# Reading a nanobody interface, substitution by substitution

Our target is a ribbon-helix-helix domain-containing protein from Alphaproteobacteria.

Target sequence: MVKVIKRSLKIAGHSTSISLEEPFWRLLRLAAERQGLGIAALVESIDRTRQGSNLSSAVRVHLLEWMMAEGAIILPDED

Starting nanobody, numbered sequentially along the chain: EVQLVESGGGVVQPGGSLRLSCAASGFTISPFRMSWVRQAPGKGPEWVSSITTLVGETLYADSVKGRFTISRDNSKNTLYLQMNSLRPEDTALYYCARDIFVGGGMLPAVSSQGTLVTVSS

Computed backbone of the complex, before any changes:
Amino acid sequence: MVKVIKRSLKIAGHSTSISLEEPFWRLLRLAAERQGLGIAALVESIDRTRQGSNLSSAVRVHLLEWMMAEGAIILPDED
Amino acid sequence: EVQLVESGGGVVQPGGSLRLSCAASGFTISPFRMSWVRQAPGKGPEWVSSITTLVGETLYADSVKGRFTISRDNSKNTLYLQMNSLRPEDTALYYCARDIFVGGGMLPAVSSQGTLVTVSS
């Protein structure tokens, strides 16, 4: 069973909590490292550009999209 | 200080070849996605080629596929673009970049100043 882990981050001067499963925390750390960012800075950039979704969901989607852009995952077109 | 410095630009006849180099200092290029971007006179930036960071895949814009080859030499901390079968429409300022993924797309986080490539008879 994959555990959901809640952590607090300082985003734009405010404490914000996000909840992610452990594999997503590992992937977030990797994505931050491969972009030369701290985790808080990467999450802040996601928060600034998200629209309408909660932050944890936006982080998961960002990580999926990053992996697709890197050629590590290919998702078929829905139509 | 994090810096990218490119070289190898110049004037070449159609059908000719050039090899661009991009030396990095202040960071190691191997863990990062690296790209070449060009900007023709009076136009916006156009992505040319990338080496991805997760799987090391090489990607090319359709306009250069089969003619350009991106590579890197980790021992020299240097990115390369081999340009063959050059055409007048390849005339542009070429620069290299270290990318970040923001807002659903890759954008340059660190870039060089650029080297001019002119293809004319």
């Amino acid at each position: 069973m994959v555990k959901v882990i809640k952590r607090s981050l300082k985003i734009a001067g405010h404490s914000t909590s996000i909840s992610l499963e452990e594999p997503f925390w590992r992937l977030l750390r990797l994505a931050a490292e491969r972009q030369g960012l701290g985790i808080a800075a990467l999450v802040e950039s996601i928060d600034r550009t998200r629209q309408g979704s909660n932050l944890s969901s936006a982080v998961r989607v960002h990580l999926l999209e990053w992996m697709m852009a890197e050629g590590a995952i290919i998702l078929p077109d829905e139509d | 200080e994090v810096q990218l410095v490119e070289s190898g630009g110049g004037v070449v006849q159609p059908g000719g070849s050039l090899r661009l180099s991009c030396a990095a200092s202040g960071f190691t290029i191997s863990p990062f996605r690296m790209s070449w971007v060009r900007q023709a006179p009076g136009k916006g930036p156009e992505w040319v080629s990338s080496i991805t960071t997760l799987v090391g895949e090489t990607l090319y814009a359709d306009s250069v596929k089969g003619r350009f080859t991106i590579s890197r030499d980790n021992s020299k901390n240097t990115l390369y673009l081999q340009m063959n079968s050059l055409r007048p429409e390849d005339t542009a300022l070429y620069y290299c970049a270290r990318d970040i993924f923001v807002g659903g797309g890759m954008l340059p986080a660190v870039s060089s100043q650029g080297t001019l490539v002119t293809v004319s008879s």

Every structure and binding outcome we discuss is a computational prediction, not a measurement.

## The helix around target Trp66

In round 1, we change the binder's leucine 54 to histidine and isoleucine 100 to methionine. The variant ranks lower. Binder Leu54, in the CDR2 loop, normally lies against target Trp66, Met67 and Glu70, while Ile100, in CDR3, only grazes target Gln35. A polar ring may suit that largely hydrophobic patch poorly, but the variant has no reliable pose and we cannot separate the substitutions.

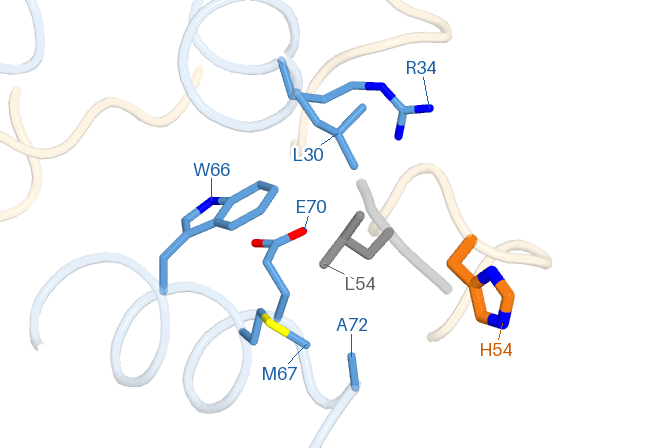
Leucine 54 to histidine, overlaid on the earlier pose near target Trp66, Met67 and Glu70, with the old side chain gray, the new orange and target residues blue. Here and below, any dashes link polar atoms that lie close in one sampled model; a bond that most other predictions lack is treated as absent in the text.

Round 2 takes the starting binder's arginine 33 to tryptophan and phenylalanine 101 to lysine, and the modelled interaction gets weaker. Binder Arg33, in CDR1, forms a salt bridge with target Glu70 and a hydrogen bond to the Ala69 backbone. Binder Phe101, in CDR3, rests on target His62, Glu65, Trp66 and Ala69. Either replacement could be costly, and the new contacts are too uncertain to read.

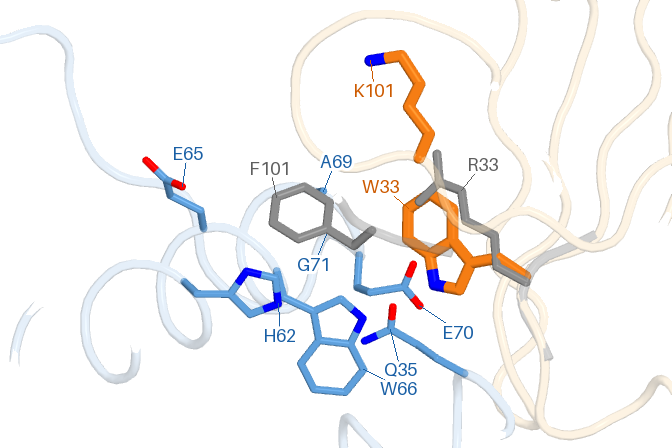
Arginine 33 to tryptophan and phenylalanine 101 to lysine, overlaid on the earlier pose near target Trp66 and Glu70.

Round 3 combines phenylalanine 32 to leucine with phenylalanine 101 to arginine, a pair predicted to be damaging. Binder Phe32 covers a second patch, target Arg34, Gln35 and Gly36, where a helix runs into a loop. Without the two flat rings, the binder finds no convincing placement. We keep the starting design.

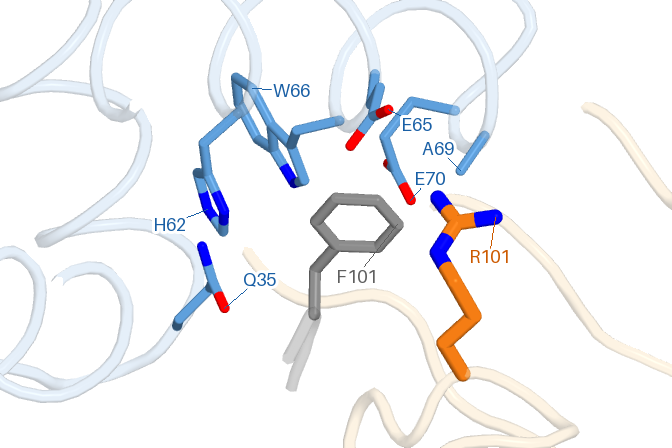
Phenylalanine 101 to arginine, overlaid on the earlier pose near target His62, Glu65 and Trp66.

## Around target Arg34 and Glu70

In round 4, we change proline 31 to asparagine. This ranks higher and becomes the current lead. Both binder residues merely brush target Arg34, so the contacts do not explain the gain. Perhaps a small polar residue without proline's backbone constraint suits CDR1 better.

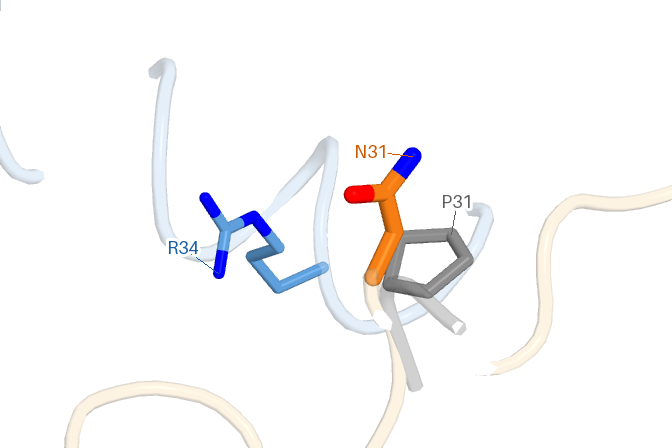
Proline 31 to asparagine, beside target Arg34.

Round 5 adds threonine 53 to alanine and methionine 106 to phenylalanine. The modelled interaction gets stronger, and both join Asn31 in the current lead. Binder Ala53 gives up threonine's side-chain hydrogen bond and packing with target Arg34, but keeps its backbone bonds to Arg34 and Glu70. In CDR3, Phe106 spreads across target Trp66, Ala69 and Glu70, where methionine reaches only Glu70. That broader packing could help, though the gain belongs to the pair.

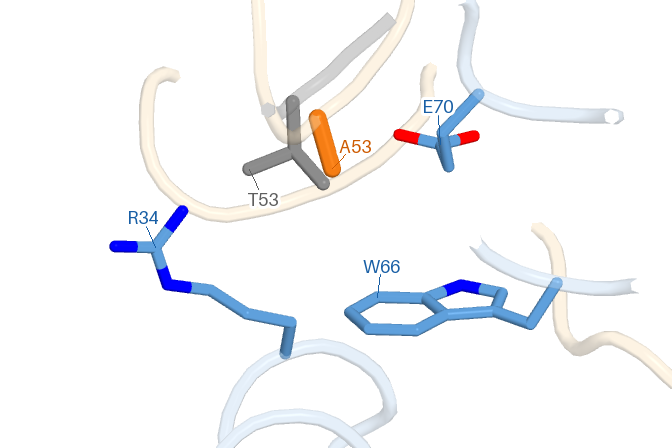
Threonine 53 to alanine, with target Arg34, Trp66 and Glu70.

For round 6, we take phenylalanine 32 to tryptophan. It ranks far lower. Binder Phe32 fits against target Arg34, Gln35 and Gly36, whereas the tryptophan variant cannot be placed with confidence. We might infer that the end of this helix has too little room for a double ring.

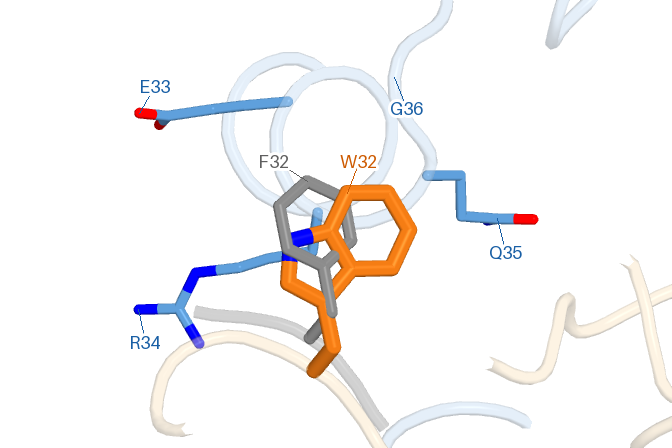
Phenylalanine 32 to tryptophan, beside target Arg34, Gln35 and Gly36.

Round 7, valine 55 to alanine, is predicted to be tolerated, and the current lead stays. Binder Val55 leans on the target's loop residues Gly71 and Ala72, while alanine only skims Glu70. Since trimming the side chain makes little difference, that packing seems dispensable here.

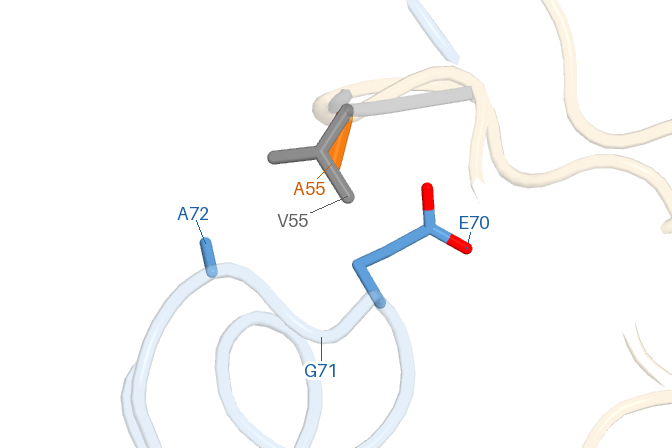
Valine 55 to alanine, near target Glu70, Gly71 and Ala72.

## The target face from His62 to Glu70

In round 8, we change leucine 54 to asparagine and phenylalanine 101 to serine. The modelled interaction gets much weaker. In the current lead, both binder residues press against target Trp66 and its neighbours. Smaller polar groups would probably cover this surface poorly, but no dependable pose emerges, and we cannot divide the cost between them.

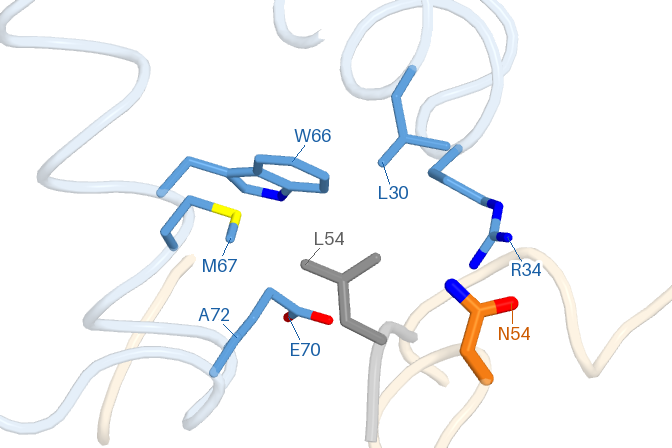
Leucine 54 to asparagine, overlaid on the earlier pose near target Trp66, Glu70 and Ala72.

Round 9 takes phenylalanine 106 to tyrosine and ranks about the same, so we keep phenylalanine. Binder Tyr106 hydrogen-bonds to target Trp66 and Glu70 but gives up packing against Trp66. Elsewhere, binder Asn31 and Ile100 settle against target Arg34 and Leu37 respectively, and Val55 leaves target Gly71. These exchanges appear to balance out.

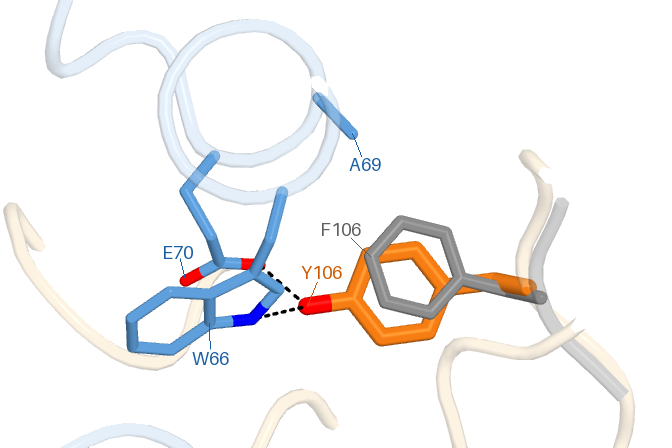
Phenylalanine 106 to tyrosine, with target Trp66, Ala69 and Glu70.

## The helix end at target Gln35

Round 10 brings phenylalanine 32 to histidine. The modelled interaction is essentially unchanged, and the current lead stands. Binder His32 still lies against target Arg34 and Gln35, loses Gly36, and adds a hydrogen bond to the Arg34 backbone. A single flat ring apparently serves here even when it is polar.

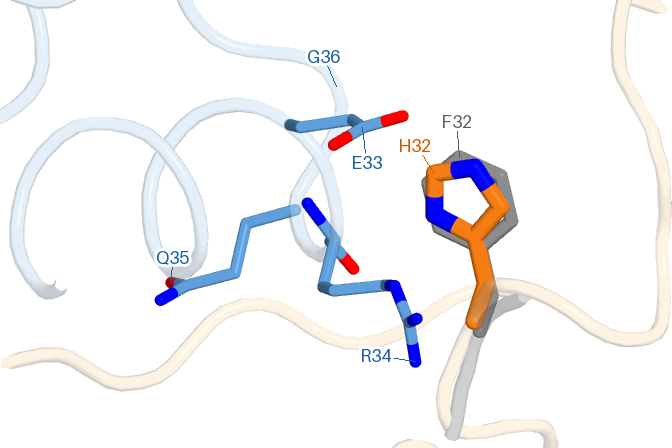
Phenylalanine 32 to histidine, beside target Arg34, Gln35 and Gly36.

In round 11, arginine 98 to asparagine is predicted to be severely damaging. Binder Arg98, at the base of CDR3, has only glancing contact with target Gln35 and Gly36, yet the variant has no trustworthy pose. Direct contacts do not account for this; the arginine may support the shape of the binding loops.

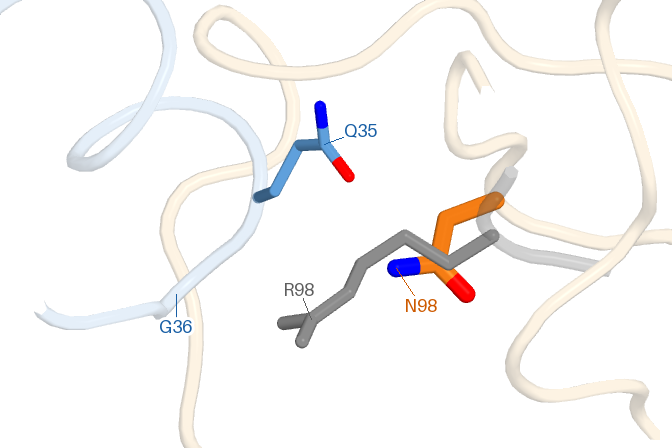
Arginine 98 to asparagine, near target Gln35 and Gly36.

## The polar contacts at target Ala69 and Glu70

Round 12 changes arginine 33 to serine, and the design ranks lower. Binder Ser33 scarcely reaches target Glu70, so both the salt bridge and the hydrogen bond to the Ala69 backbone disappear. Binder Ala53 also loses its backbone bond to target Arg34. The short side chain seems to offer nothing in return.

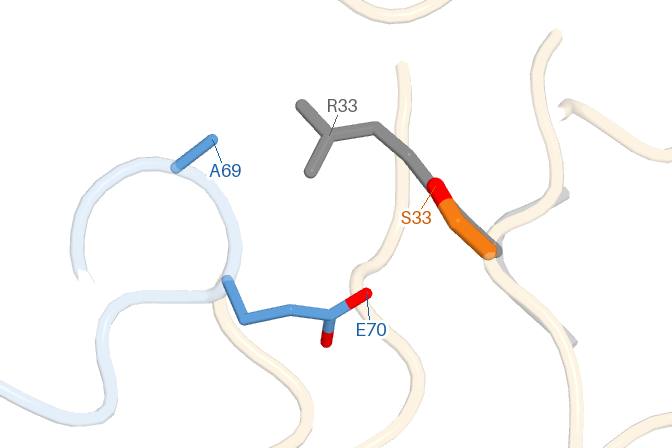
Arginine 33 to serine, near target Ala69 and Glu70.

With round 13, threonine 52 to valine, the modelled interaction gets far weaker. Binder Thr52 sits against target Glu70 and hydrogen-bonds to its backbone. Valine has nearly the same shape, with a methyl group replacing the hydroxyl. Although the variant's placement is uncertain, such a close comparison suggests that the hydroxyl matters.

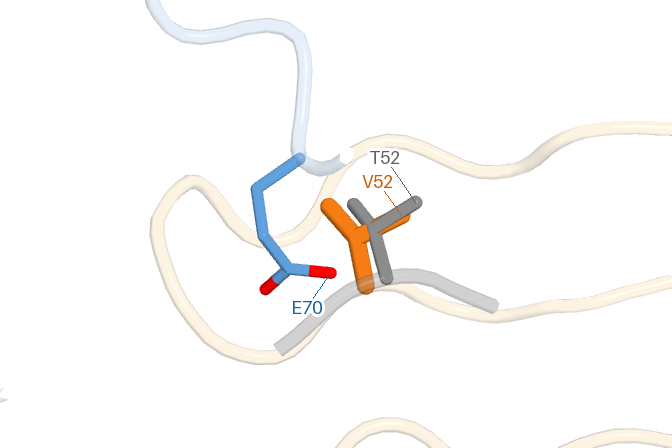
Threonine 52 to valine, beside target Glu70.

Round 14 pairs glutamate 57 to tyrosine with phenylalanine 101 to lysine, and ranks far lower. Binder Glu57 hardly meets target Glu70 and Gly71, whereas Phe101 lies along the target helix from His62 to Ala69. Losing that ring is the likelier cause, but with two substitutions and no credible pose, this remains an inference.

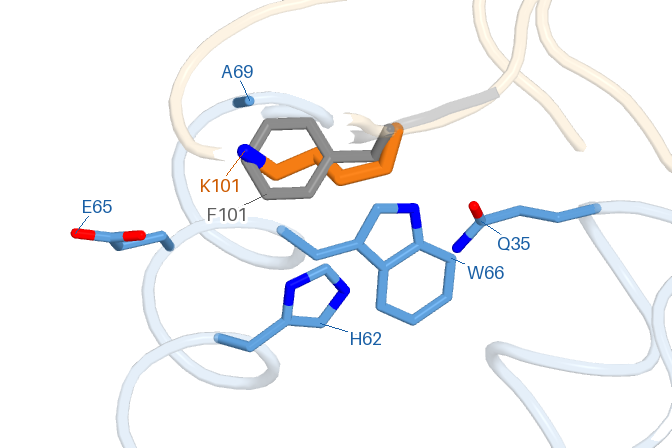
Phenylalanine 101 to lysine, overlaid on the earlier pose near target His62, Glu65, Trp66 and Ala69.

In round 15, we take threonine 52 to lysine, which is predicted to be damaging. Binder Lys52 still touches target Glu70, but its hydrogen bond goes to the Ala69 backbone instead. Meanwhile, binder Ala53 loses its bond to target Arg34, and Val55 comes off target Ala72. The longer side chain may disturb how CDR2 sits.

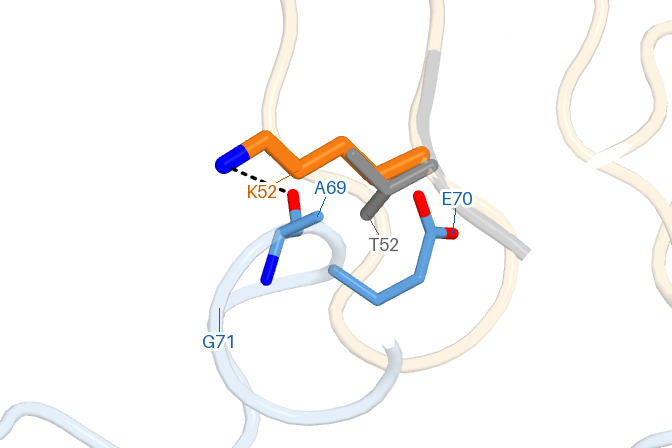
Threonine 52 to lysine, with target Ala69, Glu70 and Gly71.

Round 16 combines arginine 33 to histidine with glutamate 57 to lysine. The pair is predicted to be advantageous, and both enter the current lead. The contacts offer little explanation. Binder His33 loses arginine's salt bridge and hydrogen bond, and Lys57 stays at the fringe of target Glu70 and Gly71. Target Arg34 gains packing from binder Asn31 but loses its bond to Ala53. Reversing the charge at position 57 may suit the acidic target Glu70, though neither substitution is tested alone.

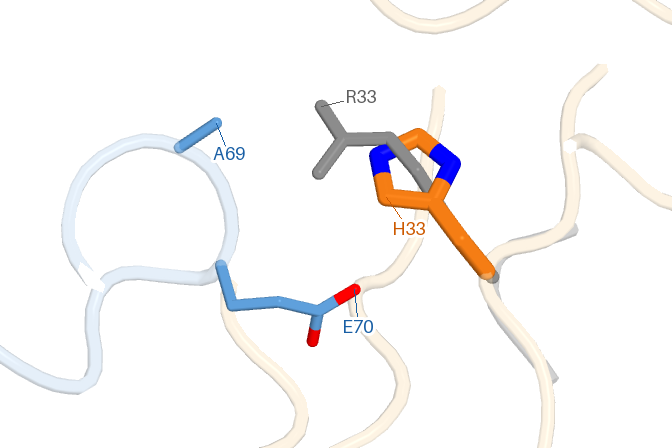
Arginine 33 to histidine, near target Ala69 and Glu70.

## The packing surfaces at target Arg34 and Trp66

Round 17 changes phenylalanine 32 to leucine, this time alone. It ranks far below the current lead. Binder Leu32 keeps target Arg34 and Gln35 but misses Gly36. Elsewhere, binder Ala53 and Leu54 gain contacts with target Arg34 and Leu30, while Val55 and Ile100 lose theirs with target Gly71 and Gln35. Remember that histidine also misses Gly36 and is tolerated in the earlier lead, so ring shape probably matters more than that contact.

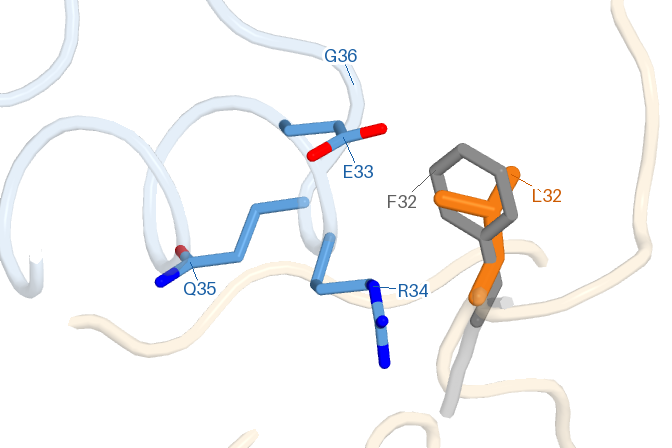
Phenylalanine 32 to leucine, beside target Arg34, Gln35 and Gly36.

In round 18, we change phenylalanine 101 to tyrosine and phenylalanine 106 to tyrosine. The ranking holds about level, and neither is carried forward. Binder Tyr101 preserves the ring's packing and the backbone bond to target Gln35. Binder Tyr106 trades packing for hydrogen bonds at target Trp66 and Glu70, and Ala53 regains its bond to target Arg34. Both ring sites seem to accommodate a hydroxyl.

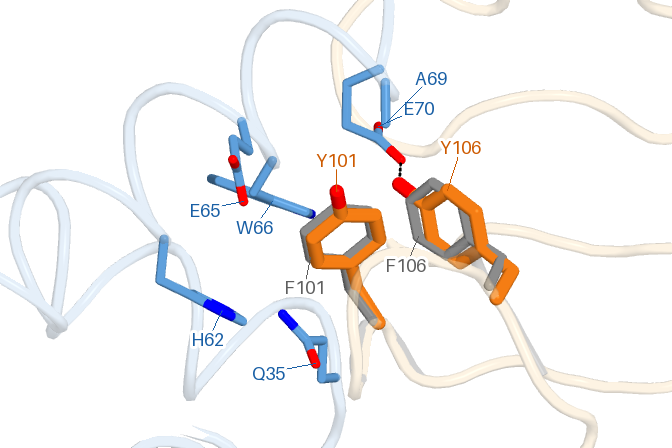
Phenylalanine 101 to tyrosine and phenylalanine 106 to tyrosine, with target Gln35, His62, Trp66 and Glu70.

Round 19 takes asparagine 31 to leucine, and the modelled interaction gets much weaker. Either binder residue rests against target Arg34, and the only contact lost is between binder Val55 and target Ala72. That hardly explains so large a drop. Asparagine's polarity or backbone preferences may suit this loop better than either leucine or proline.

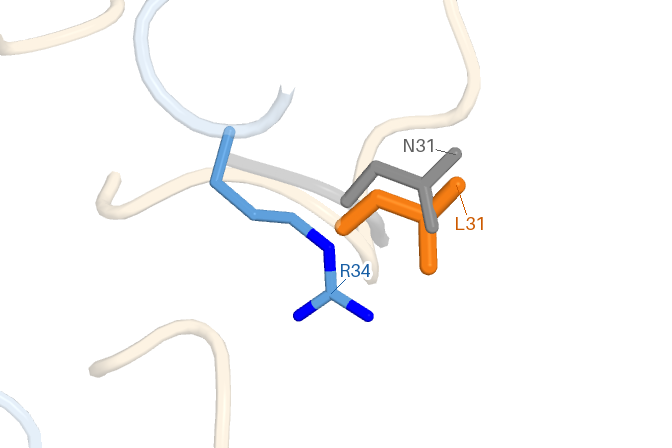
Asparagine 31 to leucine, beside target Arg34.

## The whole interface

The best design overall comes from round 16. It carries proline 31 to asparagine, arginine 33 to histidine, threonine 53 to alanine, glutamate 57 to lysine and methionine 106 to phenylalanine. It ranks far higher than the start, and its interface is predicted with moderate confidence.

Its sequence: EVQLVESGGGVVQPGGSLRLSCAASGFTISNFHMSWVRQAPGKGPEWVSSITALVGKTLYADSVKGRFTISRDNSKNTLYLQMNSLRPEDTALYYCARDIFVGGGFLPAVSSQGTLVTVSS

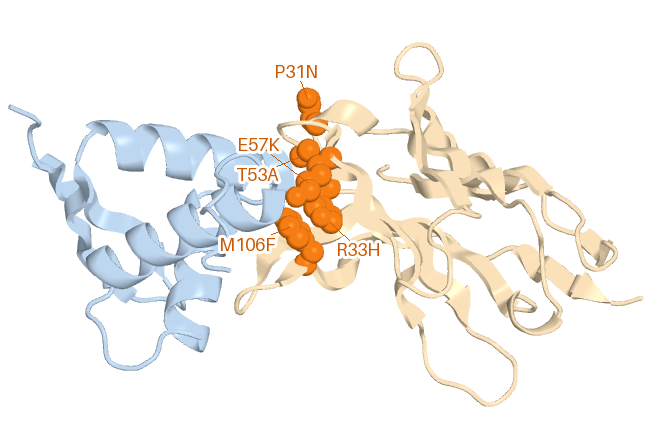
The whole final complex, with the target pale blue, the binder pale orange and side chains that differ from the start as orange spheres.

So what does this target want? The predictions favor aromatic rings on two surfaces. At binder position 32, phenylalanine or histidine suits the helix end around target Arg34 and Gln35. At binder positions 101 and 106, phenylalanine or tyrosine suits the face around target Trp66 and Ala69.

In CDR2, they favor Thr52 for its hydrogen bond to the backbone of target Glu70, a residue also held by the backbones of binder Ala53 and Leu54. Leucine adds broad hydrophobic packing, although it is only ever replaced in pairs, while binder position 55 can be smaller. The models also prefer binder Asn31, Arg98, and His33 together with Lys57, for reasons the contacts leave open.

Finally, the predictions advise against tryptophan or leucine at binder position 32, valine or lysine at 52, leucine at 31, serine at 33 and asparagine at 98. Every variant with a charged or small polar residue at 101 also ranks lower, always alongside another substitution, so keeping a ring there is the choice they best support.